Minibinder design against a Nonlabens DUF4174 protein

The binder covers a patch of loops and an adjoining helix on a DUF4174 domain-containing protein from Nonlabens, where hydrophobic side chains lie among charged ones. All structures and outcomes here are computed, with the effect of each change inferred from a model of the complex and never measured.

Target sequence: MTSSQTIEKHRWENRILLVISEENNSNEEYSNQLQVINDSLEGYTERKLIVYTVLPNKYRLLGITTNQEANWIKNSKLYSTYNENKKPFKVVLIGLDGGVKEERNAAISSEELFAIIDGMPMRRSELNRK

Starting binder, 73 residues: SLSIEEKYNQRKEIAEFLAEYPEFREDAEEMLKKMEELKSKGKLDKEIFEKIKKEFDKFMKELRKMGGKPFNI

A model of the two together, with the target as the first chain:
Amino acid sequence: MTSSQTIEKHRWENRILLVISEENNSNEEYSNQLQVINDSLEGYTERKLIVYTVLPNKYRLLGITTNQEANWIKNSKLYSTYNENKKPFKVVLIGLDGGVKEERNAAISSEELFAIIDGMPMRRSELNRK
Amino acid sequence: SLSIEEKYNQRKEIAEFLAEYPEFREDAEEMLKKMEELKSKGKLDKEIFEKIKKEFDKFMKELRKMGGKPFNI
């Protein structure tokens, strides 16, 4: 099973933020990113933005961005695909088309993340309609 | 978490967006017509939606092949 299958099931439905960390609970950027997400849930919902937390050998849909409780899924391909250089922390924004739109090795504020998304032509078209 | 209707409507919105561009308009309008025809078969259930999803995925793949880069979406 490939990492693209995990992303593909959300194609055309959701934008995705991958929050990638080398270790569970040991990375300050990881903790900061989770706090930022928790403080901005309405903005995530409005933009159809869901979050996956990704560790070297497992990933999980972050339940606070959905109505479903999610379990860890054993998988090493998602991490290796999106964090080839094995940075301690990485965030990756994936658009509705499944393409990478933004990537950085530090937590991203909701203000900056939403500005990136709101600048996309499809998002601007959504905002201009009734 | 998205309902079947919401998944349908999101795809409809994408096609409508693409129809605003002359290079995609004919294909996007044909896709919209096909989606509505499939939906109108009485109820938008899981089986009907899967047919719509397959047609939509094919439509988007063909747009990529036409040499246009996907819009930043």

At the start, the binder's first helix runs from the target's loop residues W12, E13 and K48 to its helical P121, M122 and S125. The binder's third helix and tail also meet target W12. Each round alters the working design, the best one so far.

1. Q: What are I to F at position 14 and N to W at position 72 likely to do to binding?

A: Likely diminish it greatly. Binder I14, in the first helix, rests against target W12 and M122, and the tail's N72 against target P121. The variant cannot be placed reliably on the target. Larger rings may crowd these sites, though either change could be responsible.

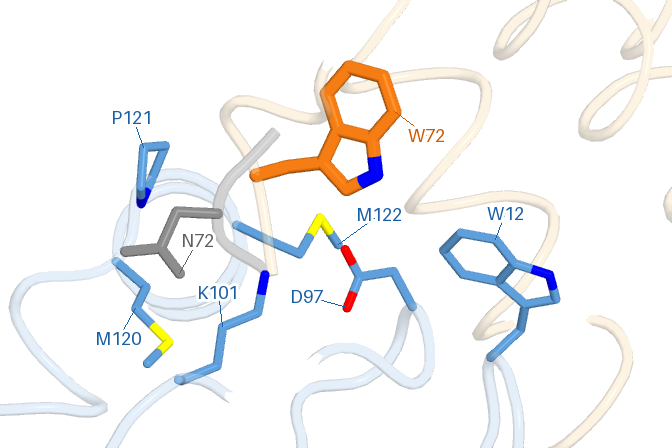
N to W at position 72 near target W12, P121 and M122, with the old side chain gray, the new one orange and target residues blue. These views use one predicted model apiece and draw its polar contacts as dashes; the text counts only contacts that most of the models share.

2. Q: Is the variant with F to V at positions 56 and 71 a predicted gain, loss or neutral for binding?

A: A large predicted loss. Binder F56, in the third helix, lies against target W12, while the tail's F71 only grazes target D97 and K101. No dependable binding arrangement emerges. Valine may be too short to cover W12, but the two changes are not tested separately.

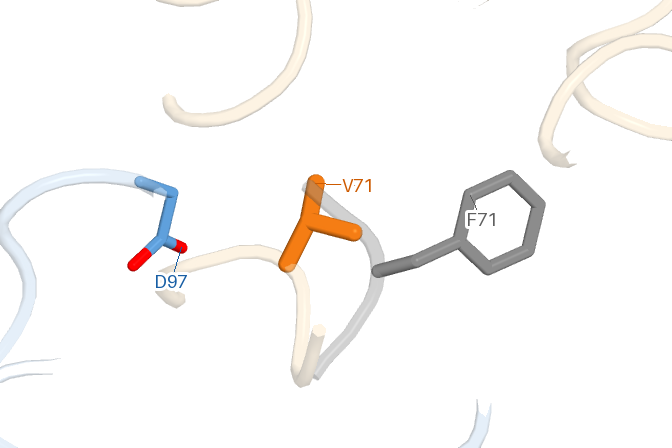
F to V at position 71, with target D97.

3. Q: Are F to M at position 17 and D to F at position 57 expected to enhance or reduce affinity?

A: Expected to reduce it. In the binder's first helix, F17 covers target P121, M122 and S125, whereas methionine misses P121. In the third helix, position 57 trades a faint touch on target W12 for one on target E8. A flat ring may suit the proline better than a flexible chain, although position 57 could also contribute.

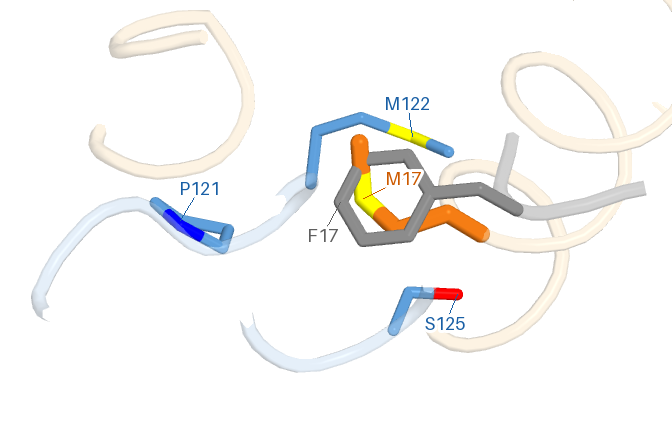
F to M at position 17, with target P121, M122 and S125.

4. Q: Can L to P at position 2 and I to P at position 73 be regarded as beneficial for engaging the target?

A: No, they are predicted to be detrimental. Near the binder's N-terminus, position 2 loses its contact with target E13. At the other end, P73 keeps target W12, meets D97 and forms a backbone hydrogen bond with M122, but gives up isoleucine's packing on L96 and M122 and its backbone bond to R15. Poorer packing at either end could explain the result.

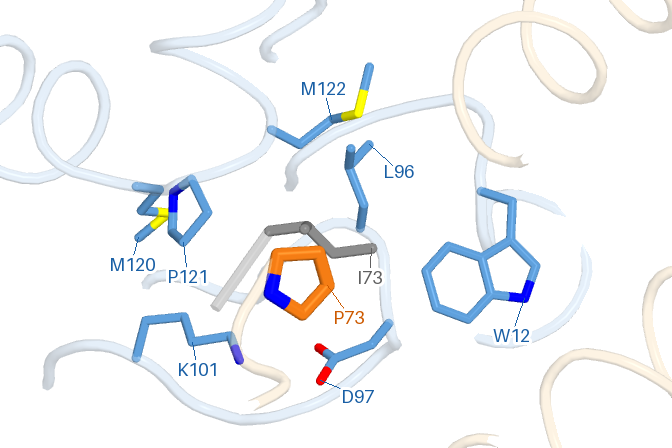
I to P at position 73, with target W12, L96, D97 and M122.

5. Q: Would you expect R to Y at position 11 and R to I at position 64 to help the binder engage the target?

A: No, predicted engagement seems unaffected, and the working design stays. In the binder's first helix, tyrosine replaces a salt bridge to target E13 with a hydrogen bond and adds packing on target W12. In the third helix, isoleucine sheds both a salt bridge to target D97 and an unfavorable approach to target R11. Binder K7 now pairs with target E13, so gains and losses may cancel.

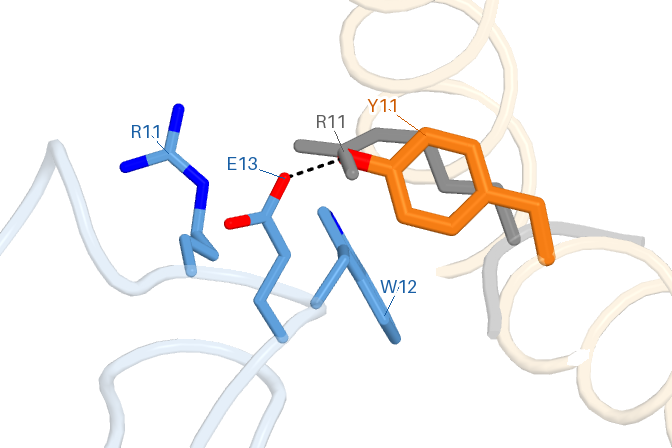
R to Y at position 11, with target R11, W12 and E13.

6. Q: With F to R at position 17, is the binder predicted to bind more tightly than the working design?

A: No, far less tightly in the model. The ring over target P121, M122 and S125 is gone, and the complex has no trustworthy predicted arrangement. A long, charged side chain probably fits poorly on this largely nonpolar spot.

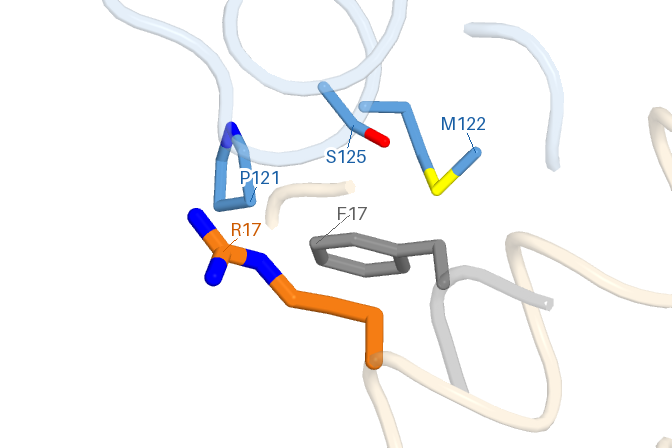
F to R at position 17, with target P121, M122 and S125.

7. Q: What is F to W at position 17 likely to do to binding?

A: Likely diminish it. Tryptophan still covers target P121 and M122 but loses S125, and binder I73 loses its backbone bond to target R15. Being aromatic is apparently not enough, and the double ring may be too bulky.

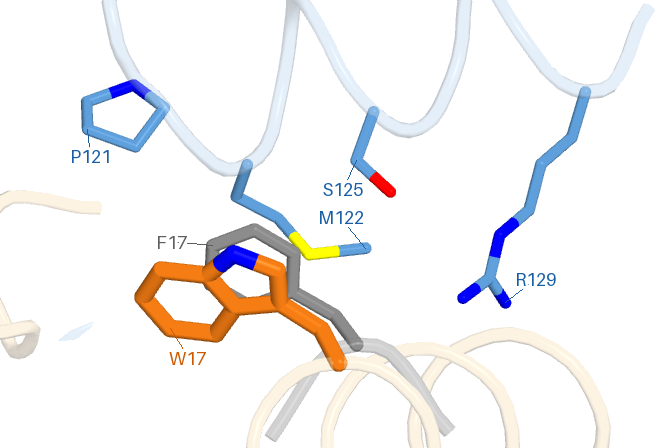
F to W at position 17, with target P121, M122, S125 and R129.

8. Q: Do Q to R at position 10 and K to E at position 61 amount to a predicted gain, loss or neutral result for binding?

A: A predicted gain, and both enter the working design. Binder Q10, in the first helix, hydrogen-bonds to target K48. Arginine instead bonds to the backbone of target E13 and forms a salt bridge with target E126, despite approaching the positive R15 and K48. Binder E16 also pairs with target R129. Position 61, in the third helix, has no lasting contact either way, so arginine is the likelier cause, though this is not isolated.

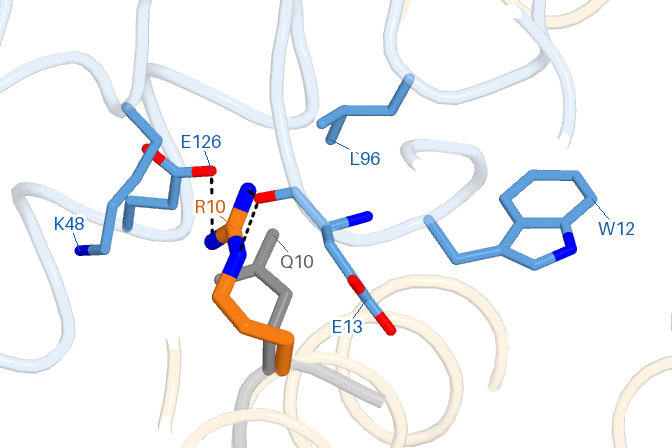
Q to R at position 10, with target E13, K48 and E126.

9. Q: Are R to Q at position 10 and E to K at position 20 expected to enhance or reduce affinity?

A: Expected to reduce it. Glutamine returns to target K48, giving up the bonds to target E13 and E126. Further along the first helix, binder E20 has a salt bridge with target R129, while lysine merely brushes S125. Either loss could matter.

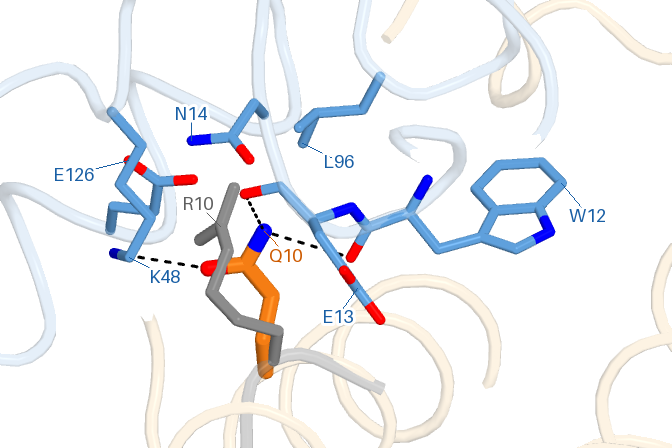
R to Q at position 10, with target E13, K48 and E126.

10. Q: Can R to K at position 10 be regarded as beneficial for engaging the target?

A: No, it is predicted to be detrimental. Lysine keeps the salt bridge with target E126 but loses the hydrogen bond to the backbone of target E13. Positive charge alone seems insufficient, and arginine's reach and broad, hydrogen-donating tip probably matter.

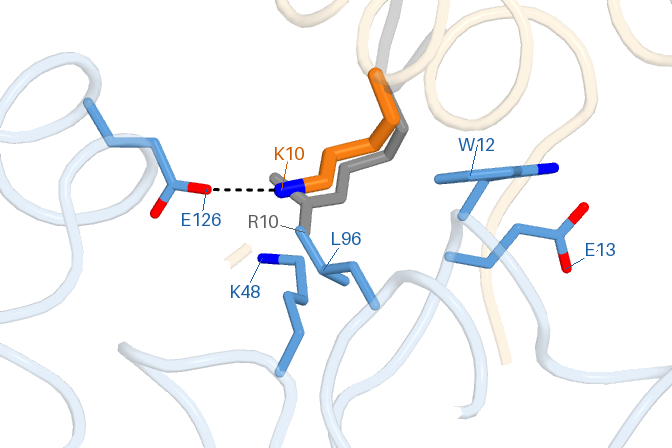
R to K at position 10, with target E13, K48 and E126.

11. Q: Would you expect F to H at position 17 to help the binder engage the target?

A: Yes, it should help, according to the prediction, and it joins the working design. Histidine keeps the packing on target P121, M122 and S125 and adds a hydrogen bond to S125. A compact ring with a polar edge seems to suit this mixed site. Meanwhile, binder R10 leaves target E126 and settles against target E13, and binder E13 pairs with target K48.

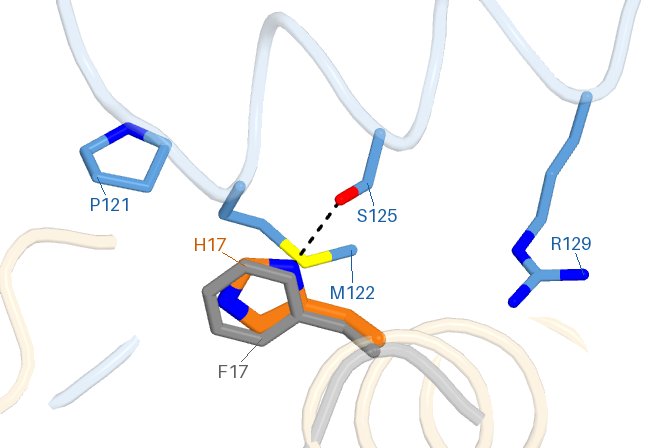
F to H at position 17, with target P121, M122, S125 and R129.

12. Q: With H to I at position 17 and E to G at position 20, is binding predicted to be tighter than for the working design?

A: No, it is modelled as much weaker. Isoleucine touches target M122, S125, E126 and R129, but loses P121 and the hydrogen bond to S125. Glycine removes the salt bridge to target R129 and may loosen the binder's helix. Their shares of the loss are unknown.

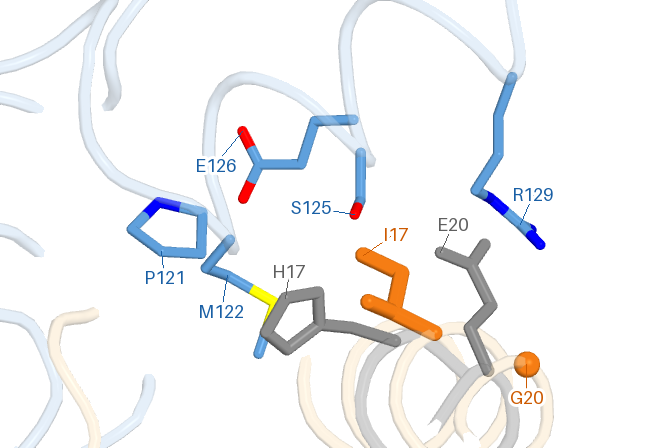
H to I at position 17 and E to G at position 20, with target P121, M122, S125, E126 and R129.

13. Q: What are I to N at position 14 and E to K at position 20 likely to do to binding?

A: Likely diminish it sharply. The model finds no convincing placement. Asparagine would put a polar group against target W12 and M122, and lysine would replace target R129's acidic partner with a like charge. The same lysine accompanies a milder loss in round 9, which points tentatively to position 14.

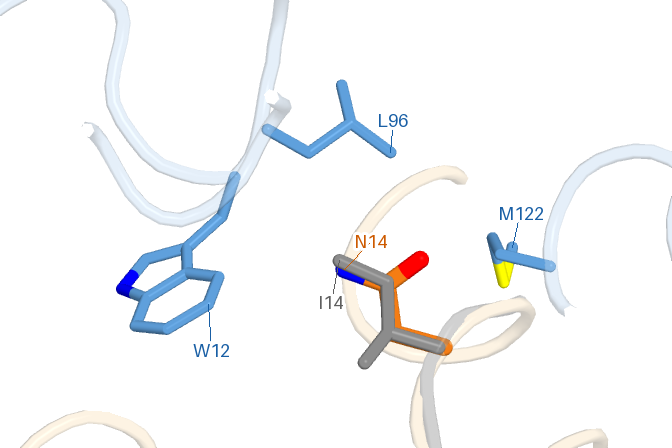
I to N at position 14, laid onto the earlier design's pose, with target W12, L96 and M122.

14. Q: Do L to A at position 2 and R to K at position 11 give a predicted gain, loss or neutral result for binding?

A: A large predicted loss. Binder L2 and R11 both lean on target E13, with R11 also forming a salt bridge there and touching target W12. The variant's position on the target is uncertain. Since tyrosine is tolerated at position 11 in round 5, a broad, flat group may matter more than charge, but the shortened position 2 could equally be responsible.

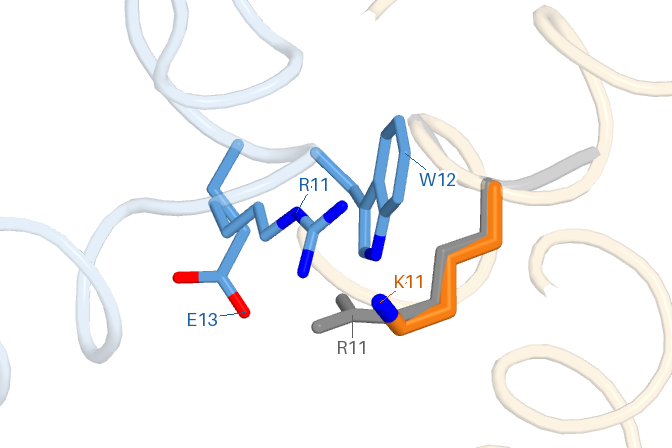
R to K at position 11, laid onto the earlier design's pose, with target R11, W12 and E13.

15. Q: Is F to L at position 71 expected to enhance or reduce affinity?

A: Expected to enhance it, and the working design takes it on. Binder F71 has a backbone hydrogen bond to target K101, whereas leucine just skims D97. Binder N72 leaves target M120 and P121 to bond with K101, and binder I73 swaps its backbone bond from target R15 to L96. Leucine's own contacts do not explain the gain, which may come from the tail settling differently.

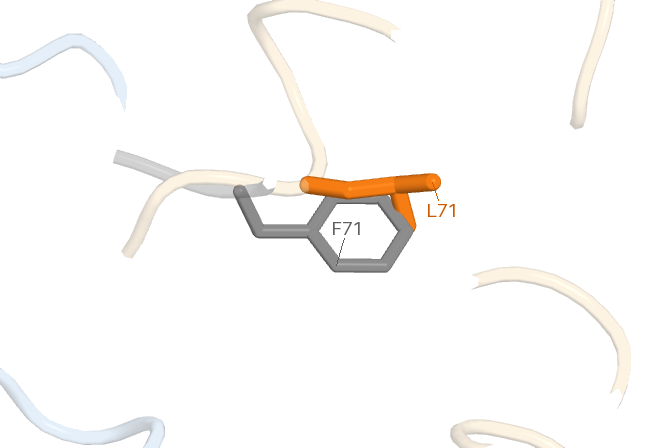
F to L at position 71, with no target residue close enough to be drawn.

16. Q: Can E to Y at position 13 and E to F at position 16 be regarded as beneficial for engaging the target?

A: No, they are predicted to be detrimental. These first-helix glutamates form salt bridges, binder E13 with target K48 and binder E16 with target R129. Y13 hardly reaches target M122 and R129, and F16 only brushes R129. The rings seem to offer too little in exchange, even with the repulsion between binder E13 and target E126 removed.

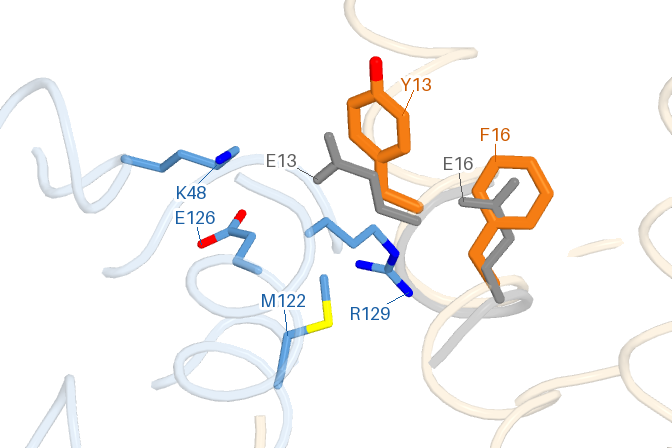
E to Y at position 13 and E to F at position 16, with target K48, M122, E126 and R129.

17. Q: Would you expect R to N at position 10 and E to D at position 20 to help the binder engage the target?

A: No, they are predicted to hinder engagement. Asparagine keeps the bond to the backbone of target E13 and adds one to target K48, but no longer packs against E13. Aspartate keeps the negative charge yet loses the salt bridge to target R129. Shorter reach at either position may be the cause.

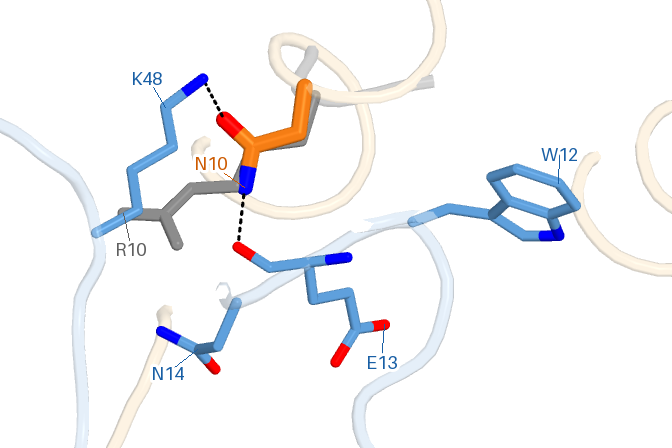
R to N at position 10, with target W12, E13, N14 and K48.

The best design overall comes from round 15 and is predicted to bind far better than the start, with a confidently modelled interface. It carries Q to R at position 10, F to H at position 17, K to E at position 61 and F to L at position 71.

Final sequence: SLSIEEKYNRRKEIAEHLAEYPEFREDAEEMLKKMEELKSKGKLDKEIFEKIKKEFDKFMEELRKMGGKPLNI

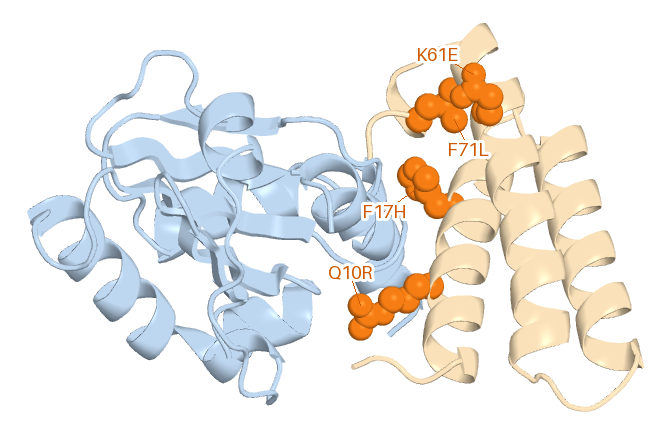
The whole final complex, with the target pale blue, the binder pale orange and side chains that differ from the start as orange spheres.

For this target, the predictions favor hydrophobic cover for W12 and M122, supplied by binder I14, F56, M60 and I73, with polar support around it. The evidence from single changes favors histidine at position 17, over target P121 and S125, arginine over lysine at position 10, by the backbone of target E13, and leucine over phenylalanine at position 71.

Paired changes suggest, less firmly, keeping binder L2 and R11 against target E13, a glutamate at position 13 for target K48, and glutamates at positions 16 and 20 for target R129. The predictions argue against arginine or tryptophan at position 17 and, tentatively, against a bulky or polar residue at 14, a small one at 56, prolines at the binder's ends, and shortening or reversing the acid at 20.